# Side-chain replacements in a minibinder for 5-hydroxyisourate hydrolase

A loop tyrosine, offering both an aromatic face for packing and a hydroxyl for hydrogen bonding, marked the modelled binding site on the target, 5-hydroxyisourate hydrolase. The binder was a helical miniprotein of 72 residues. All structures and binding outcomes described here were computed rather than measured.

Target sequence: MSGARQSFPDPISSHVLDTSAGVPGRDIPISLWKLNQQDGKWLVVGNRQSTNNDGRASAFLTWDDFTIGVYKAHFEVAPYFQGKNQESFFPFCEIVFEVKNADQHYHIPLLLSPFSYTTYRGS

Starting binder sequence: GLDEFLRAMDSVPPADPAMRRYLDALHATVERQKAKGLDPAGSRKVMRIILGFLKDVLNEEQIRQFERVINQ

Co-folded model of the target and the binder:
Amino acid sequence: MSGARQSFPDPISSHVLDTSAGVPGRDIPISLWKLNQQDGKWLVVGNRQSTNNDGRASAFLTWDDFTIGVYKAHFEVAPYFQGKNQESFFPFCEIVFEVKNADQHYHIPLLLSPFSYTTYRGS
Amino acid sequence: GLDEFLRAMDSVPPADPAMRRYLDALHATVERQKAKGLDPAGSRKVMRIILGFLKDVLNEEQIRQFERVINQ
């Protein structure tokens, strides 16, 4: 039993910052997908979540359902900018990442502006 | 305040170019909010939001340092 499973209620979390406004990116729907290595298709996994008032989302998957593989987090950012009357470049944003150890916690931040986005994972 | 927070951010050594870019994006966000002339409550709110993202790259000692700046 790994320490991450005891320290975090679920394996994947996300956090969205609206860097142009300096506020959390609130009410942004996020879905998690896993690549089926056999046919190359993305399959939605777990539960779709929306960011809360702090821009945070979690509880996509339980630890029991978390497995090694290639995932993507899909962020529905266009309605967020449309609601602010802002032009933006992205119909949506996606972050593809590889889970090489299903006993680790993965936090996926999104630093979002209308025409760019950034994520980070420490080495 | 925000000036002290920005100075604390400047003291964080980036481990790699990706961390440098992440820190720069957060720093630029704080600078834009400072330019608005926030009151102390607004400044603390910005600092708490940004600390939430800094925690992705900070150790526990560094986090405590930033929390002290926020709570001044």

In the starting model, that tyrosine, Tyr120, was met by binder residues Ala18, Met19 and Tyr22 from helix 2 and Val57 from helix 3. The target's strands presented a largely nonpolar patch, including Leu17, Pro109 and Leu111, which was covered by the binder's Tyr22, Leu26, Ile50 and Phe53. Further along helix 2, Arg32 and Gln33 hydrogen-bonded to the backbone of a target loop running from Thr19 to Ala21.

Each mutant carried a single replacement and was compared with the template, meaning the best design up to that point.

## Helix 3 against the target's strands

Changing phenylalanine 53 to serine, in helix 3, left predicted binding about the same. The phenyl ring had rested against target His15, Val16, Leu17 and Leu111, a surface that serine only grazed. Binder Ile50 also lost target Leu17, but Ile49 reached target Val23, and hydrogen bonds appeared from Thr29 to the target's Thr19 backbone and from the Gly52 backbone to target Arg56. These gains may have offset the lost packing. The template was unchanged.

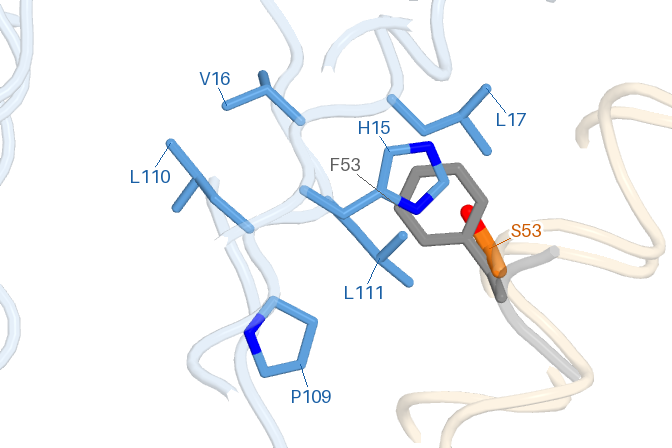
Phenylalanine 53 to serine, with the old side chain in gray, the new one in orange and target residues, including His15, Val16, Leu17 and Leu111, in blue. In every panel, a dashed line is a polar contact in that particular model; the text follows the consensus of the predictions, so the two can differ.

The phenylalanine 53 to threonine mutant came out behind in the prediction. Threonine packed against target His15 and hydrogen-bonded to it, but gave up Val16, Leu17 and Leu111. Binder Ile49 and Gly52 gained the same contacts as in the serine mutant, and Asp56 settled against target His107. Because serine had also shed the ring's packing, the contacts did not explain why threonine fared worse.

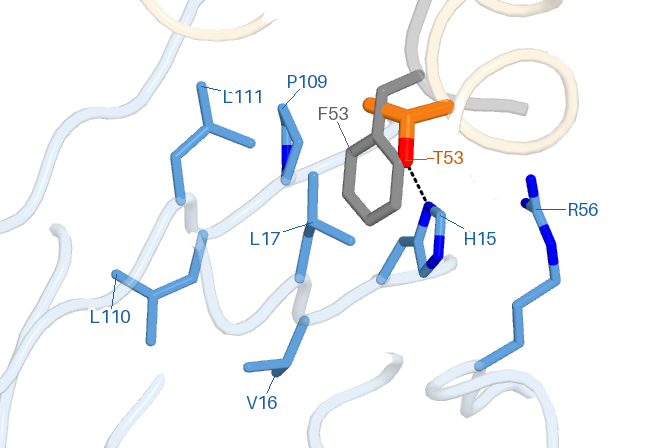
Phenylalanine 53 to threonine, shown with target His15, Val16, Leu17, Arg56 and Leu111.

One turn along helix 3, aspartate 56 to threonine made no appreciable difference to predicted binding. Aspartate had hydrogen-bonded to target His107, whereas threonine only brushed His107, Pro109 and Tyr120. Binder Asp16 meanwhile gained a hydrogen bond to target Tyr120, so the lost bond was probably either dispensable or compensated. The replacement was not kept.

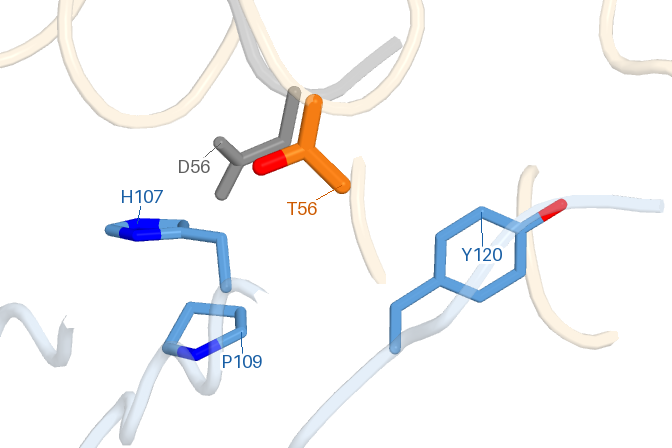
Aspartate 56 to threonine, beside target His107, Pro109 and Tyr120.

## The target's Thr19 loop and the adjoining strand

In helix 2, the glutamine 33 to serine mutant drew level with the template in the prediction. Glutamine had hydrogen-bonded to the backbone of target Ala21 and lain against Gly22, both of which the shorter serine scarcely reached. Binder Lys36 formed its own bond to the Ala21 backbone and may have stood in for it. Gln33 was retained.

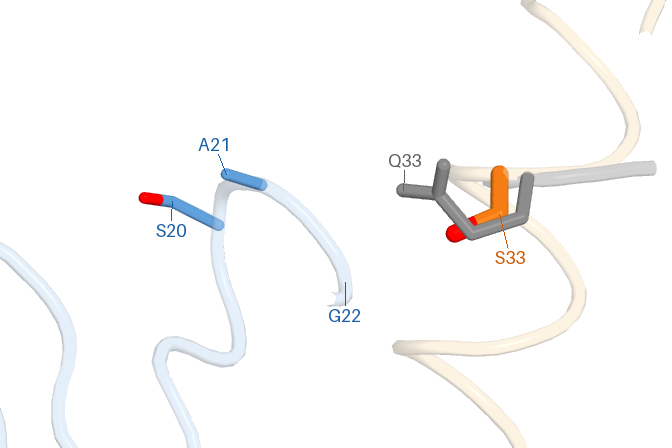
Glutamine 33 to serine, with target Ser20, Ala21 and Gly22.

The neighboring replacement, arginine 32 to serine, was predicted to weaken binding. The long arginine side chain had hydrogen-bonded to the backbone of target Thr19, while serine made no lasting contact with the target. New contacts from binder Ile49 to target Val23 and from the Gly52 backbone to target Arg56 apparently did not make up the loss. This suggested that position 32 needed a donor long enough to reach the loop.

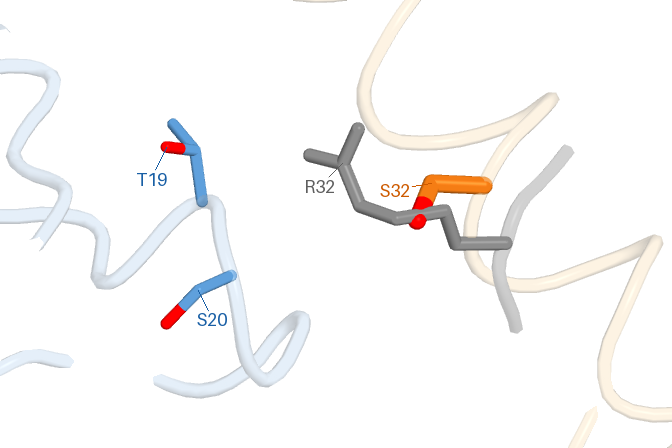
Arginine 32 to serine, with target Thr19 and Ser20.

Back in helix 3, phenylalanine 53 to asparagine came out far behind in the prediction. Whereas the ring had covered target His15, Val16, Leu17 and Leu111, this mutant could not be placed reliably on the target, so no new contacts could be assigned. An amide is costly to bury against nonpolar groups, but polarity alone could not account for the result, given that serine had been tolerated.

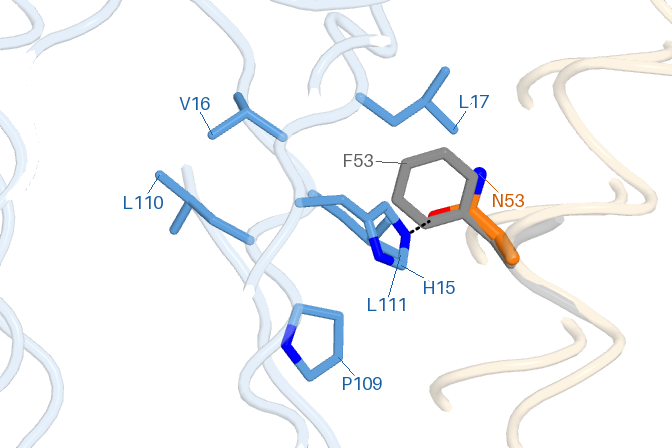
Phenylalanine 53 to asparagine, shown with target His15, Val16, Leu17, Pro109 and Leu111.

## The surroundings of target Tyr120 and His15

Converting aspartate 16 to leucine, in the binder loop before helix 2, was predicted to weaken binding. Aspartate had made only glancing contact with target Tyr120 and Ser123, and leucine held no consistent contact at all. So small a difference did not explain the outcome, although a polar residue may simply have suited this loop better. Asp16 stayed.

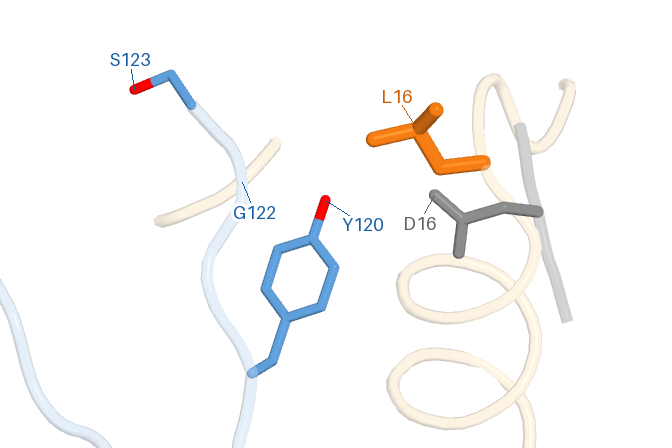
Aspartate 16 to leucine, near target Tyr120, Gly122 and Ser123.

Converting glycine 52 to alanine, in helix 3, was predicted to strengthen binding. Both residues merely skimmed target His15 and Arg56, so no new contact accounted for the gain. Alanine favors a helical backbone more than glycine does, and it may have steadied the segment that presented Phe53. This mutant became the template.

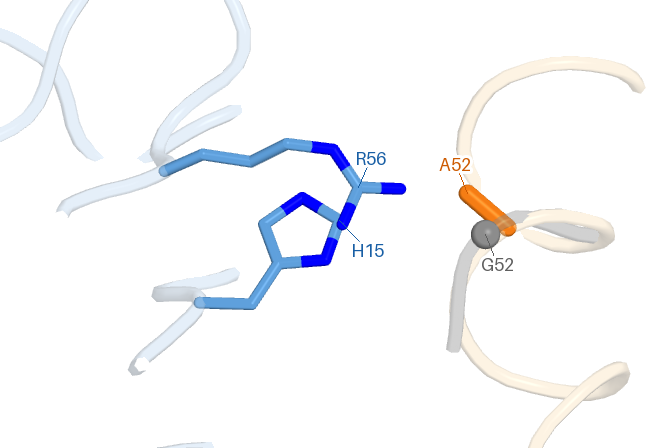
Glycine 52 to alanine, beside target His15 and Arg56.

Against this template, phenylalanine 53 to histidine came out behind in the prediction. The imidazole preserved the packing against target His15, Val16, Leu17 and Leu111 and added a hydrogen bond to His15. Burying a polar ring may have cost more than that bond returned, a cost the tiny serine could have escaped by lying clear of the patch. The contacts alone did not establish this, and Phe53 remained.

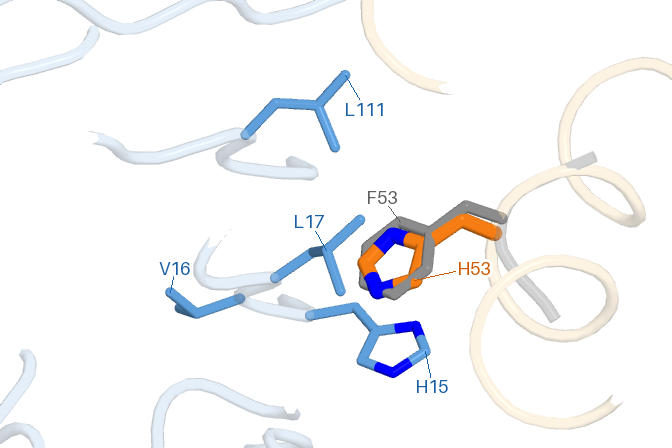
Phenylalanine 53 to histidine, with target His15, Val16, Leu17 and Leu111.

In helix 2, tyrosine 22 to leucine was predicted to weaken binding greatly. Tyrosine had spanned target Pro109, Leu111 and Tyr120, whereas leucine kept Leu111 and Tyr120 but lost Pro109. Binder Lys45 also lay close to the similarly charged target Arg26 in this mutant. The length and flat face of the aromatic ring probably bridged the target's strand and loop in a way that a shorter, branched side chain could not.

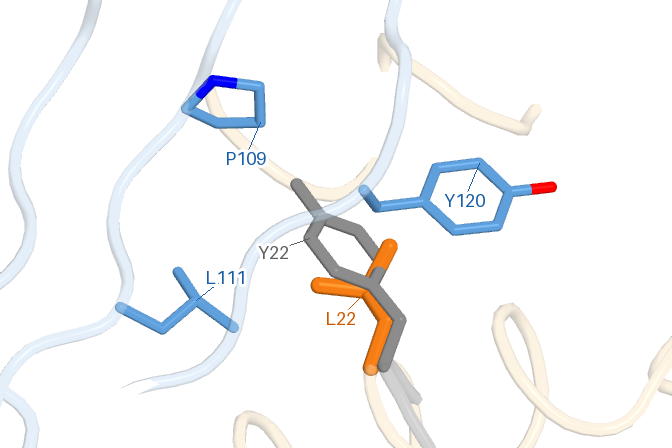
Tyrosine 22 to leucine, with target Pro109, Leu111 and Tyr120.

The alanine 52 to leucine mutant fell far behind the template in the prediction. Alanine had sat lightly by target His15 and Arg56, while leucine pressed against target Asp54. A bulky hydrocarbon is a poor partner for a carboxylate, and this polar edge of the site seemed to suit a small residue. Ala52 was carried forward.

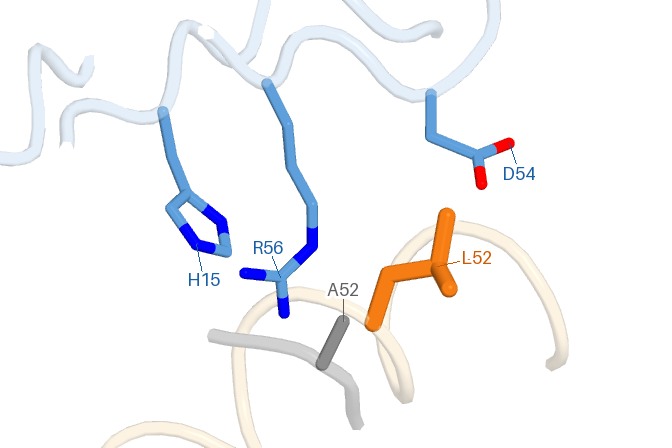
Alanine 52 to leucine, near target His15, Asp54 and Arg56.

Near the start of helix 2, alanine 18 to glycine came out ahead in the prediction. Removing the methyl group left position 18 hardly touching target Tyr120, against which it had packed. Binder Asp16, however, now both packed against that tyrosine and hydrogen-bonded to it. Glycine plausibly supplied the room or backbone freedom for the binder loop to approach, and the mutant was adopted as the template.

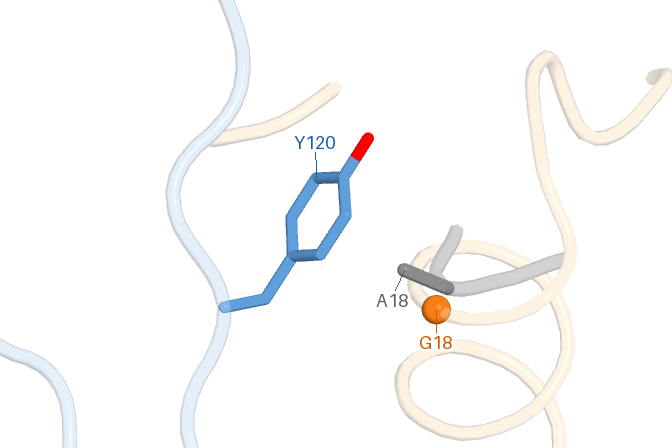
Alanine 18 to glycine, beside target Tyr120.

## The borders of the nonpolar patch

Predicted binding was essentially unchanged by aspartate 56 to histidine, in helix 3. In the current template, aspartate made only marginal contact with target His107 and Pro109. Histidine packed against His107 and hydrogen-bonded to it, yet brought no advantage. Together with the threonine mutant, this implied that position 56 contributed little, and the template stood.

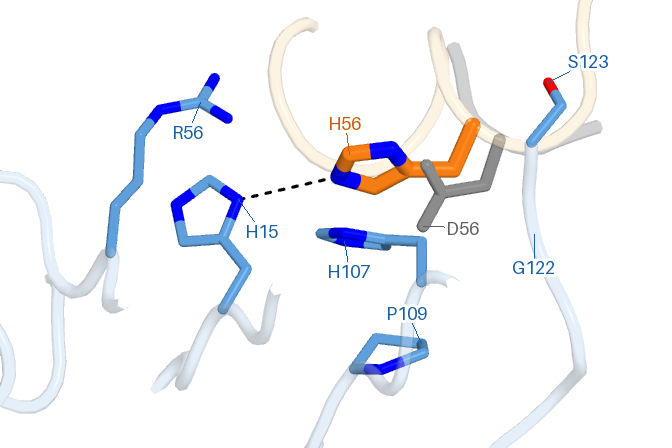
Aspartate 56 to histidine, shown with target His15, Arg56, His107 and Pro109.

Isoleucine 49 to tyrosine, also in helix 3, came out about even in the prediction. Isoleucine had rested on target Pro24. Tyrosine kept that contact, extended to Val23 and hydrogen-bonded to target Arg26. Why the extra contacts gave no benefit was unclear, though hydrogen bonds at a rim must compete with water. Ile49 was kept.

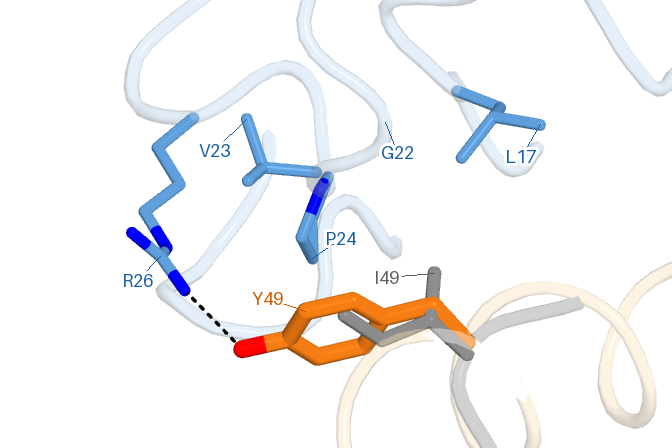
Isoleucine 49 to tyrosine, with target Leu17, Gly22, Val23, Pro24 and Arg26.

In the middle of helix 2, alanine 25 to valine was predicted to strengthen binding. Alanine had only just reached target Leu111, whereas valine packed against both Leu111 and Thr19. Its extra methyl groups probably filled a gap between the target's strand and loop, extending the nonpolar contact made by binder Tyr22 and Leu26. The replacement entered the template.

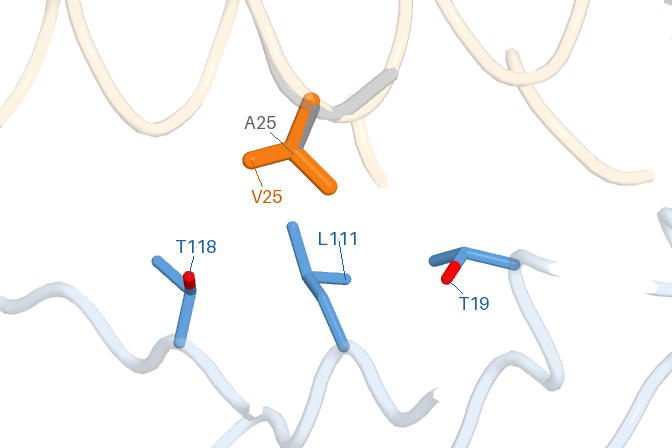
Alanine 25 to valine, with target Thr19, Leu111 and Thr118.

In the binder loop, aspartate 16 to asparagine came out behind in the prediction. Asparagine retained the hydrogen bond to target Tyr120 but lost the packing that aspartate had made against it. Since leucine had also fared worse here, the carboxylate itself may have mattered, perhaps by setting the shape of the loop. The replacement was discarded.

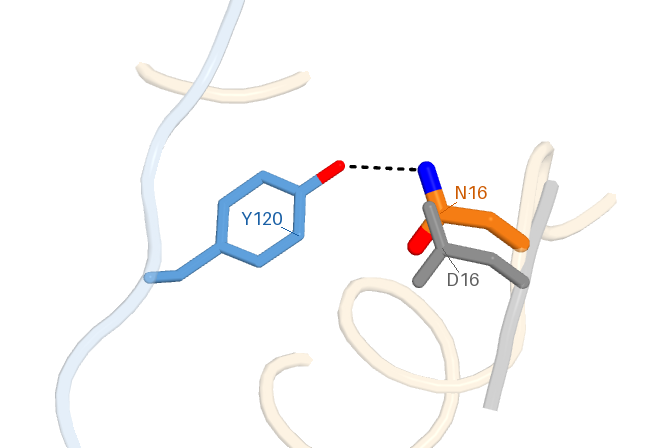
Aspartate 16 to asparagine, beside target Tyr120.

## The interface as a whole

The best design combined glycine 52 to alanine, alanine 18 to glycine and alanine 25 to valine. It came out far ahead of the starting design in the prediction, and its interface was modelled with confidence.

Final binder sequence: GLDEFLRAMDSVPPADPGMRRYLDVLHATVERQKAKGLDPAGSRKVMRIILAFLKDVLNEEQIRQFERVINQ

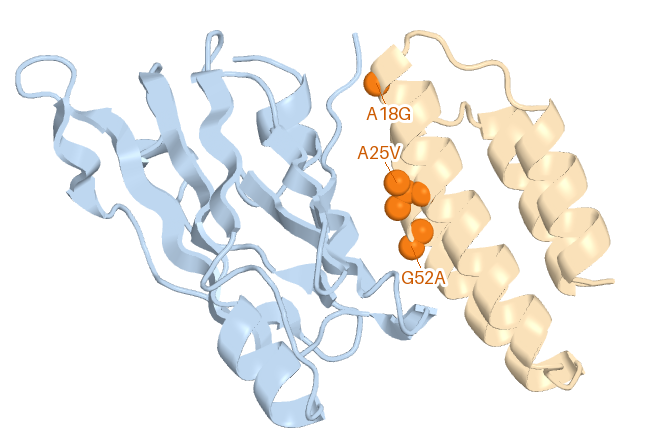
The whole final complex, with the target in pale blue, the binder in pale orange and the side chains that differ from the start as orange spheres.

The predictions favored a binder that covered the target's nonpolar patch and enclosed its Tyr120. Tyr22 linked those regions, with Val25 and Leu26 on target Leu111 and Ile50 and Phe53 on target Leu17. Met19, Val57 and Asp16 gathered around the target tyrosine, apparently helped by glycine at position 18. A long hydrogen-bond donor was preferred at binder position 32, and a small, helix-forming residue at 52. Positions 33, 49 and 56 tolerated the replacements tried, but added hydrogen bonds at 49 and 56 brought no predicted gain.

The predictions argued most strongly against leucine at binder position 22 or 52 and asparagine at 53. They also disfavored threonine or histidine at 53, where only serine matched phenylalanine, as well as shortening Arg32 or removing the carboxylate of Asp16.